A single valine tied together the site on this target, a single-stranded DNA-binding protein from Actinomycetota: its backbone paired with a strand of the starting 73-residue minibinder, while the binder's helix rested against it.

Target sequence: MSDESEPNPGMNVSVLAGPCSAPPEVRELESGRRLATLAVRVPSTNGRATSVPVTVWEPPAWVETLGAGDPVVVVGRVHRRFFRTATGATGARVEVESEVIAKGGDRRRREALRRRAEGALDALE

Starting binder: MKESVSMQILFIFDKDGGLEFVFVGYSKKSKKRIKYKFTAKPGDPLSPELLDAMREFVDFFFEILEEEEEEEQ

The predicted pose of the binder on its target:
């Protein structure tokens, strides 16, 4: 299998900043793994504000204490899901799996996010 | 209630192998509104100009966050 025939690596990246729409939902799977699902409010491509679901695996304690309105910054990978409505129309939903997350105003963690975003772009070369 | 910047950068592959690049944002403090959308056809190589633009937008994203924090002092 030729690596040159594959899609561009790292093209599946999202950088988000915005307030949480609600407190995170925390779940524990049967495997014992934990995840938090955040809803982060961002503008959409059509100009309407939307909430993007963000998954955080093995969330640190500060993530679990987030509330509505709390600002976060996320770098992660984009998942685009398509679904059919009851009327047969096709809908699309963007979801993000976090790789690095910081609370708004956390300058130290913001540098880690910048490095991750830059690393993703470097991988495209 | 809380003031915040709200921004996203998305890199989205379409089903045919094309690329959609989107930067959308709004900063309430600076009153800046950002909307860029760019597409590449399936099979087109990523040009150096596109890669440079993507880097510039990532830099801009973090500069906006830094500016918002400095103004809160």
């Amino acid at each position: 299998m030729s690596d040159e025939s594959e899609p561009n690596p790292g093209m599946n990246v999202s950088v988000l900043a915005g307030p949480c729409s609600a407190p995170p939902e925390v779940r524990e799977l049967e495997s014992g793994r934990r995840l938090a699902t955040l809803a982060v409010r961002v503008p959409s491509t059509n100009g309407r504000a939307t909430s993007v679901p963000v998954t955080v695996w093995e969330p640190p304690a500060w993530v679990e204490t987030l509330g509505a309105g709390d600002p976060v910054v996320v770098v992660g990978r984009v998942h685009r899901r398509f679904f059919r409505t009851a009327t047969g129309a096709t809908g699309a939903r963007v979801e993000v799996e976090s790789e690095v997350i910081a609370k708004g105003g956390d300058r130290r963690r913001r540098e880690a996010l910048r490095r991750r975003a830059e690393g993703a772009l470097d991988a495209l070369e | 209630m809380k003031e915040s910047v709200s921004m996203q950068i998305l890199f989205i592959f379409d089903k045919d192998g094309g690329l959609e690049f989107v930067f959308v944002g709004y900063s309430k403090k600076s009153k800046k509104r950002i909307k860029y959308k760019f597409t590449a056809k399936p099979g087109d190589p990523l040009s150096p100009e596109l890669l440079d633009a993507m880097r510039e937008f990532v830099d801009f994203f973090f500069e906006i966050l830094e500016e918002e924090e400095e103004e809160e002092q």

That valine was Val15. The binder's first strand ran along target Val13 to Ala17, its second and third strands reached the region of target Thr45, and its helix lay against the target helix spanning Arg110 to Leu124. All structures and effects described here were predicted by computation, and none was tested experimentally.

## Round 1: I9L/D16K

I9L/D16K scored above the starting design and became the current lead. On the first strand, binder Leu9 kept isoleucine's backbone hydrogen bonds to target Ser14 and Val15, while loop position 16 had no lasting contact before or after. Binder Gln8 and Phe13 gained hydrogen bonds to target Ser14 and Met11, respectively, suggesting better strand pairing, though neither mutation was isolated.

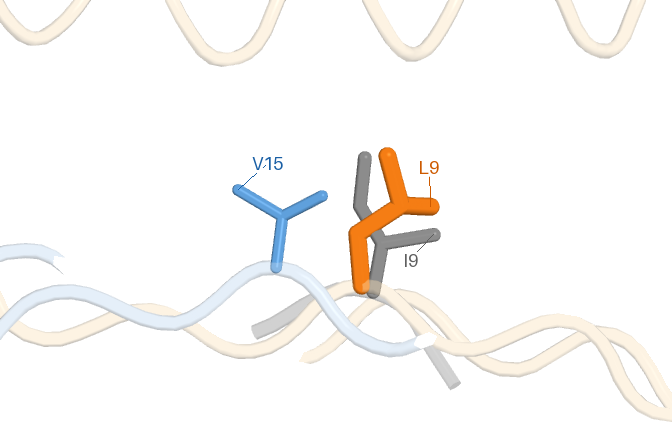
I9L beside target Val15, with the old side chain gray, the new one orange and the target blue. Here and below, any dashes link polar atoms that lie close in one sampled model; a bond that most other predictions lack is treated as absent in the text.

## Round 2: V24I/V58I/L65P

With V24I/V58I/L65P, predicted binding was far weaker, and the binder could not be placed reliably. Binder Val24 had rested on target Pro43 and Thr45, Val58 had grazed the target helix, and Leu65 had covered target Ala17, Val73 and Arg110. Proline disrupts helical hydrogen bonding, making L65P the likeliest cause.

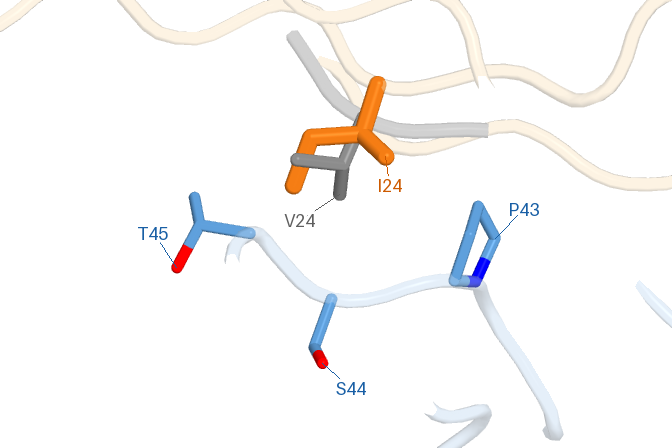
V24I with target Pro43, Ser44 and Thr45.

## Round 3: G25A/F61Y/E69Q

G25A/F61Y/E69Q scored far below the current lead and gave no dependable pose. Binder Gly25 had skimmed target Pro43, Phe61 had covered target Val15 to Ala17, and Glu69 had formed a salt bridge with target Arg110. Burying a tyrosine hydroxyl on that nonpolar strand may have been costly, but the added methyl group or lost charge could also have contributed.

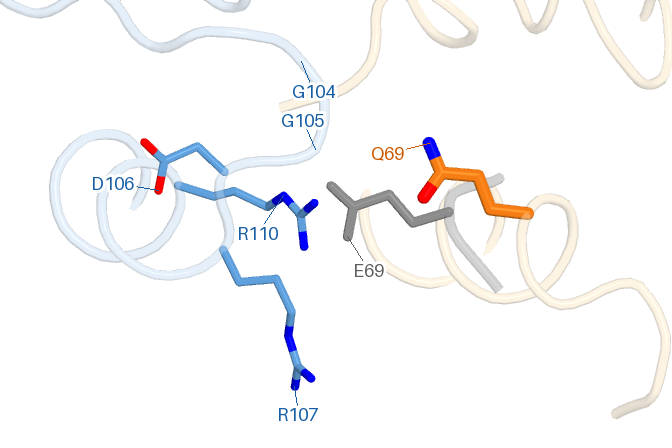
E69Q, overlaid on the earlier pose, near target Gly105, Arg107 and Arg110.

## Round 4: E3M

E3M was predicted to improve binding and was carried forward. In the binder's N-terminal loop, Glu3 had found no stable partner, whereas Met3 lay against target Pro71. A flexible nonpolar chain probably suited the proline ring better than a carboxylate. Elsewhere, binder Tyr26 gained contact with target Pro43, while some packing on target Val78 disappeared.

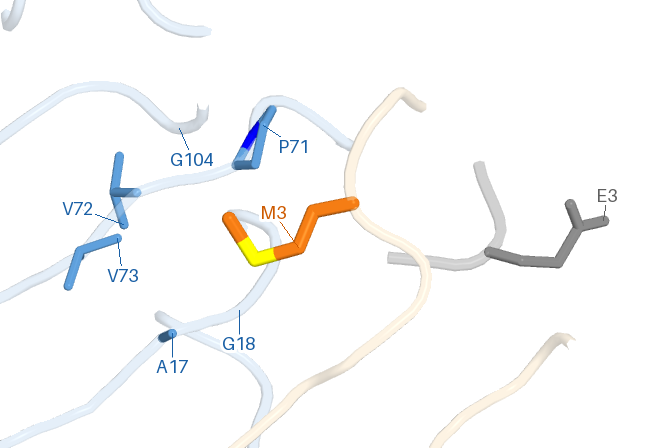
E3M near target Ala17, Pro71 and Gly104, with the old binder overlaid on the new pose.

## Round 5: L9P/L10I/K35R

The modelled interface deteriorated sharply with L9P/L10I/K35R, leaving the binder's position uncertain. Binder Leu9 had hydrogen-bonded through its backbone to target Ser14 and Val15, Leu10 had touched that serine, and Lys35 had bonded to the backbone of target Thr45. Proline lacks an amide hydrogen and fits strands poorly, so L9P probably broke the pairing.

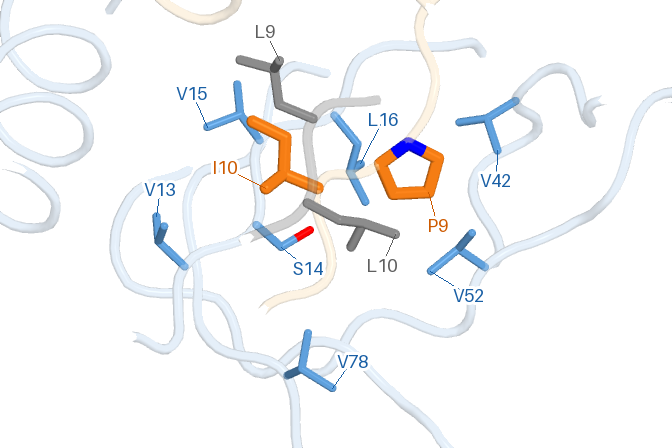
L9P/L10I beside target Val13, Ser14, Val15 and Leu16.

## Round 6: M54F/D59G/E69R

M54F/D59G/E69R was predicted to be harmless but offered no gain, so the current lead stood. In the binder helix, Phe54 met target Leu121 as methionine had. Gly59 gave up the salt bridge to target Arg114, and Arg69 put a like charge beside target Arg110. These bridges seemed dispensable, although removing binder Asp59 from near target Glu118 may have compensated.

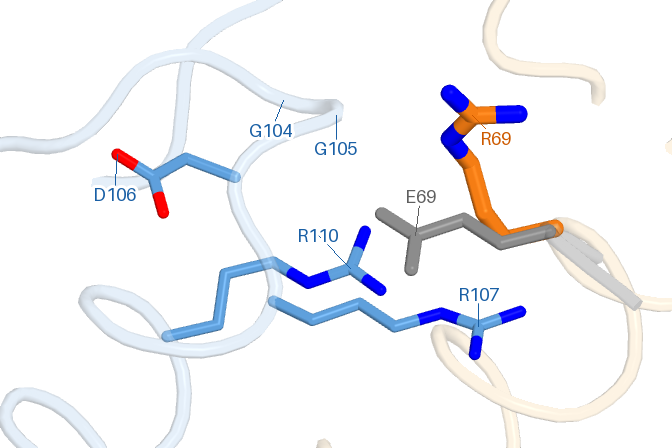
E69R with target Gly105, Arg107 and Arg110.

## Round 7: D14M/L46Y/E69Q

D14M/L46Y/E69Q was predicted to impair binding severely, and no trustworthy complex emerged. Binder Asp14 had brushed target Pro7, loop residue Leu46 had leaned on target Leu124, and Glu69 had paired with target Arg110. E69Q had now appeared in two large losses, but the tolerated charge reversal in round 6 argued against blaming the missing charge alone.

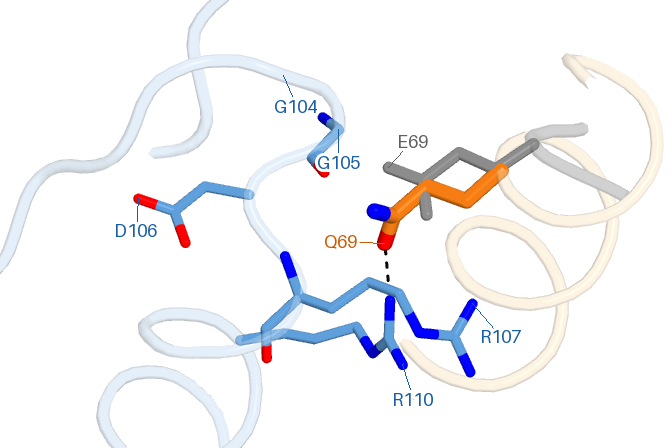
E69Q beside target Gly104 to Arg107 and Arg110.

## Round 8: L10R/V22I

L10R/V22I scored far below the current lead. Binder Arg10 retained contact with target Ser14 and reached target Val78, while Ile22, like valine, only grazed target Thr45. Binder Gln8 and Leu9 lost their hydrogen bonds to target Ser14, suggesting that the long, charged arginine disturbed the paired strands.

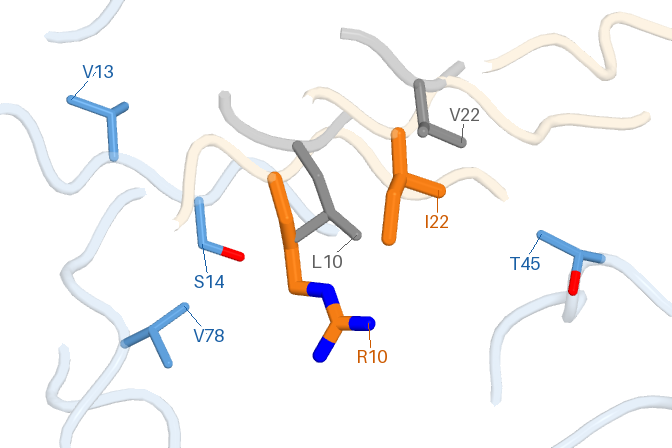
L10R/V22I with target Val13, Ser14, Thr45 and Val78.

## Round 9: I12E/E66R

Predicted binding was essentially unchanged by I12E/E66R, which was not kept. Binder Glu12 turned a marginal contact with target Arg80 into a salt bridge, and helical Arg66 pressed against target Arg110, which glutamate had only skimmed. The new attraction and the proximity of like charges may have cancelled out.

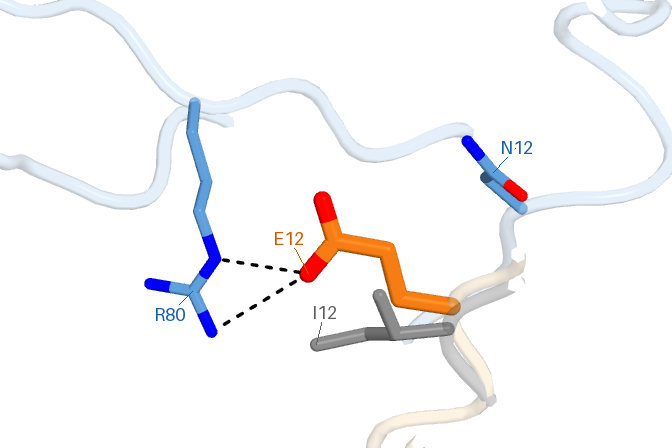
I12E with target Asn12 and Arg80.

## Round 10: L10T/F13L/E69D

The modelled interface improved with L10T/F13L/E69D, giving a new current lead. Binder Thr10, whose branched shape suits strands, added a hydrogen bond to target Ser14 where leucine had only packed. Leu13 lost phenylalanine's contact with target Leu124 but stayed against target Met11 and paired with its backbone. Asp69 released target Gly105 and formed salt bridges with target Arg107 as well as Arg110. Any of these could have supplied the gain.

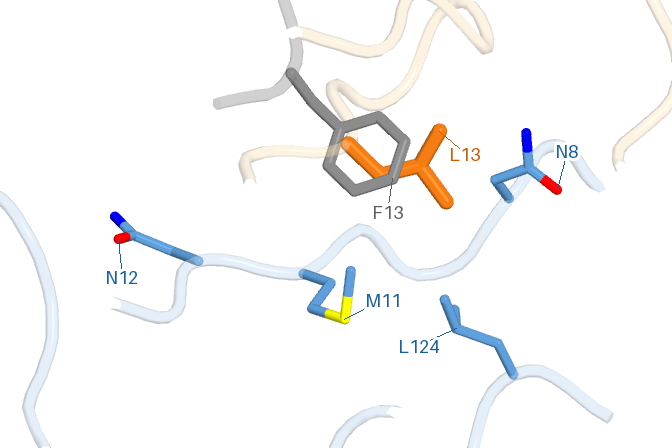
F13L with target Asn8, Met11, Asn12 and Leu124.

## Round 11: K15L/F62L/E63M

K15L/F62L/E63M was predicted to be very harmful, with no reliable docking. Binder Lys15 and Glu63 had been peripheral, but Phe62 had nestled among target Val15, Arg110, Leu113 and Arg114. A smaller leucine plausibly underfilled this space between the target's strand and helix, though F62L was never tried alone.

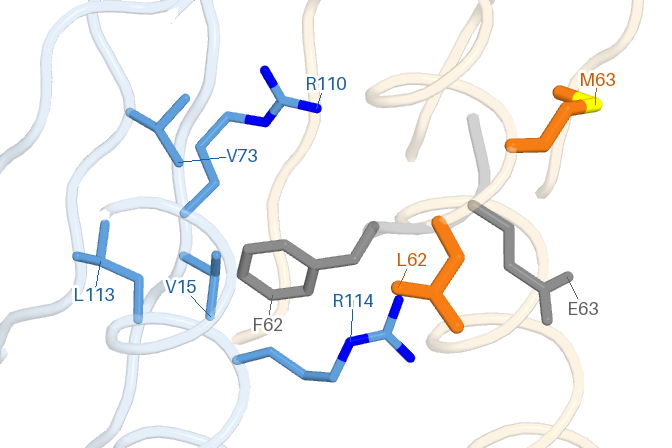
F62L/E63M, overlaid on the earlier pose, with target Val15, Val73, Arg110, Leu113 and Arg114.

## Round 12: M7R/V58I/L65M

Predicted binding was much weaker with M7R/V58I/L65M. Binder Arg7 preserved the backbone pairing with target Ala17, Ile58 extended valine's contact from target Ala117 to Glu118 and Leu121, and Met65 kept target Val73 and Arg110 but lost Ala17. Binder Met3 also left that alanine, so poorer packing around it was one possible cause.

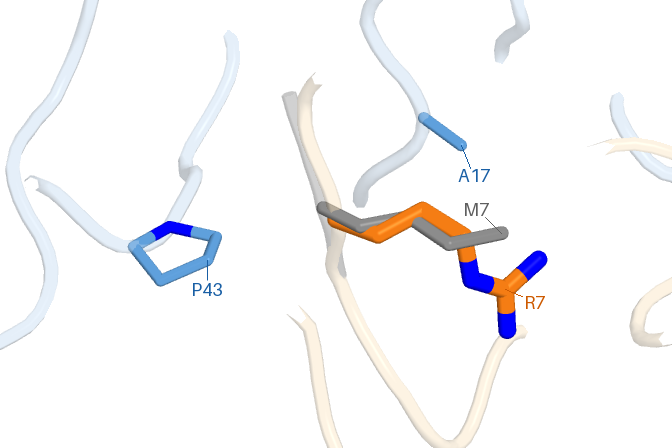
M7R with target Ala17 and Pro43.

## Round 13: M1S/K15S/P42V

M1S/K15S/P42V scored above the current lead and replaced it. All three mutations lay in binder loops. Ser1 gave up methionine's packing against target Gly104 and Gly105, Ser15 brushed target Pro9 instead of Asn8, and position 42 still had no persistent partner. The contacts did not explain the gain.

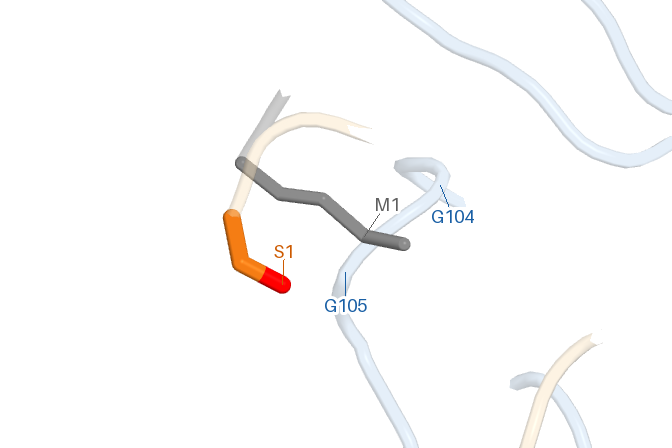
M1S with target Gly104 and Gly105.

## Round 14: I12L

I12L scored about level with the current lead and was not adopted. Binder Leu12 touched target Asn12, whereas isoleucine had met target Val78. Together with round 9, this suggested a tolerant position within the first strand.

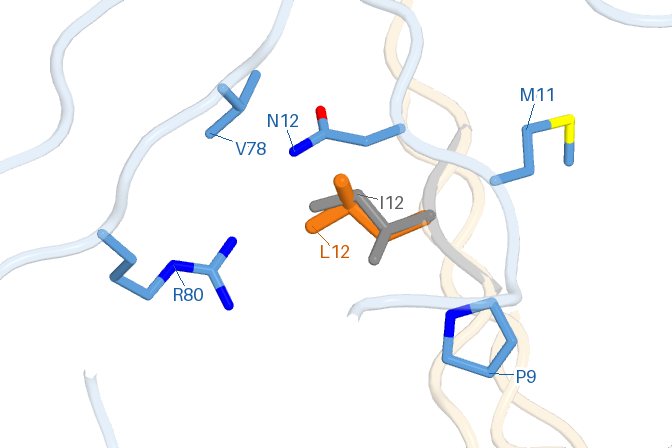
I12L with target Asn12, Val78 and Arg80.

## Round 15: S1V/T10K/E66Q

S1V/T10K/E66Q was predicted to impair binding greatly, and the pose became uncertain. Binder Ser1 had made only glancing contacts, but Thr10 had hydrogen-bonded to target Ser14, and Glu66 had bridged to target Arg107 and Arg110. As in round 8, a long cation at position 10 was suspect, although neutralizing Glu66 may also have mattered.

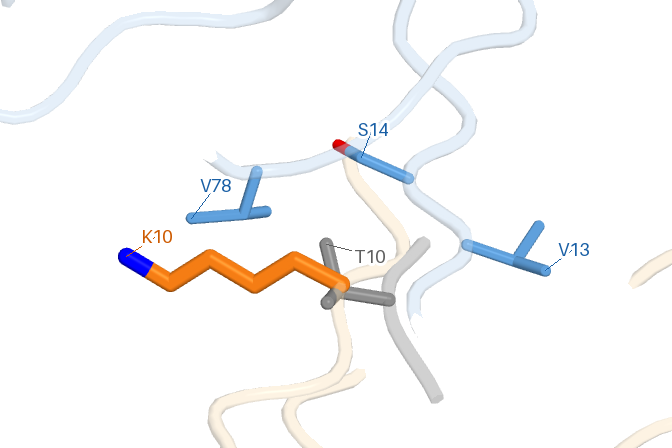
T10K with target Val13, Ser14 and Val78.

## Round 16: M7A

With M7A, the modelled interface deteriorated markedly, and the current lead was retained. Binder Ala7 still paired with the backbone of target Ala17, but Gln8 lost its hydrogen bond to target Ser14 and Glu66 its bridge to target Arg107. Losing that hydrogen bond had been tolerated in round 6, so the contacts offered only a partial explanation. Methionine may have supported the strand in a way that neither alanine nor arginine could.

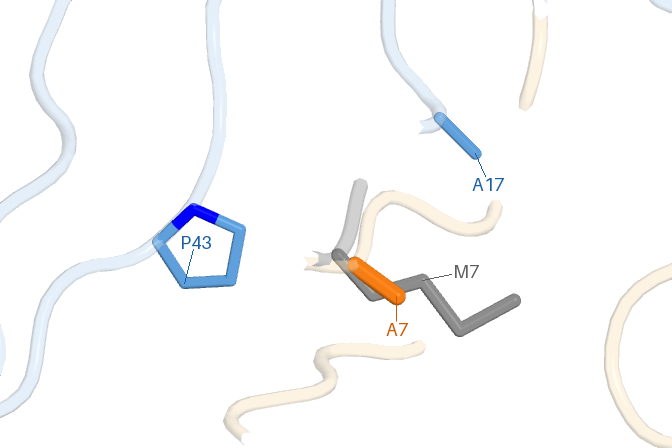
M7A with target Ala17 and Pro43.

## The resulting design

The best design came from round 13 and scored far above the start, carrying M1S/E3M/I9L/L10T/F13L/K15S/D16K/P42V/E69D.

Final binder: SKMSVSMQLTFILDSKGGLEFVFVGYSKKSKKRIKYKFTAKVGDPLSPELLDAMREFVDFFFEILEEEDEEEQ

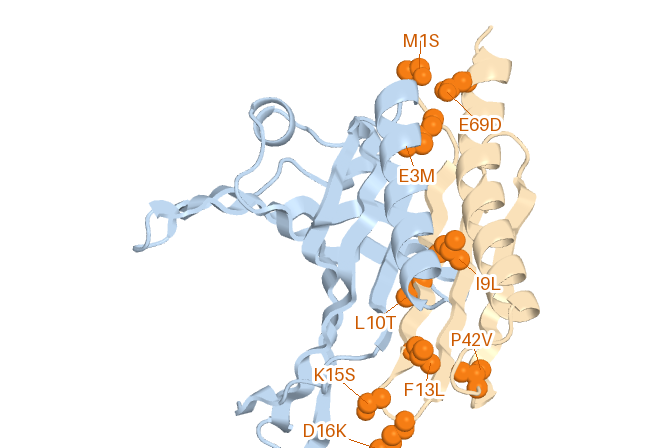
The final complex, with the target pale blue, the binder pale orange and side chains that differ from the start as orange spheres.

## What the target wanted

The predictions favored a binder strand whose positions 7, 9, 11 and 13 paired with the target backbone from Ala17 back to Gly10. The preferred version carried Met7, had Gln8 and a compact, polar Thr10 beside target Ser14, and placed nonpolar Phe11 and Leu13 over target Met11. Binder position 12 accepted varied side chains, and a methionine at position 3, against target Pro71, was the only gain traced to a single mutation.

On the binder helix, the favored designs kept Phe61, Phe62 and Leu65 over target Val15, Ala17, Val73 and Leu113, with nonpolar residues at 51, 54 and 58 along the target helix. Acidic residues at 66 and 69 complemented target Arg107 and Arg110, though neither charge appeared essential.

The predictions most directly disfavored alanine at binder position 7. Proline in the pairing strand or helix, long cations at 7 or 10, isoleucine at 58, glutamine at 69, and the F61Y and F62L replacements all accompanied large predicted losses, but only in combination with other mutations.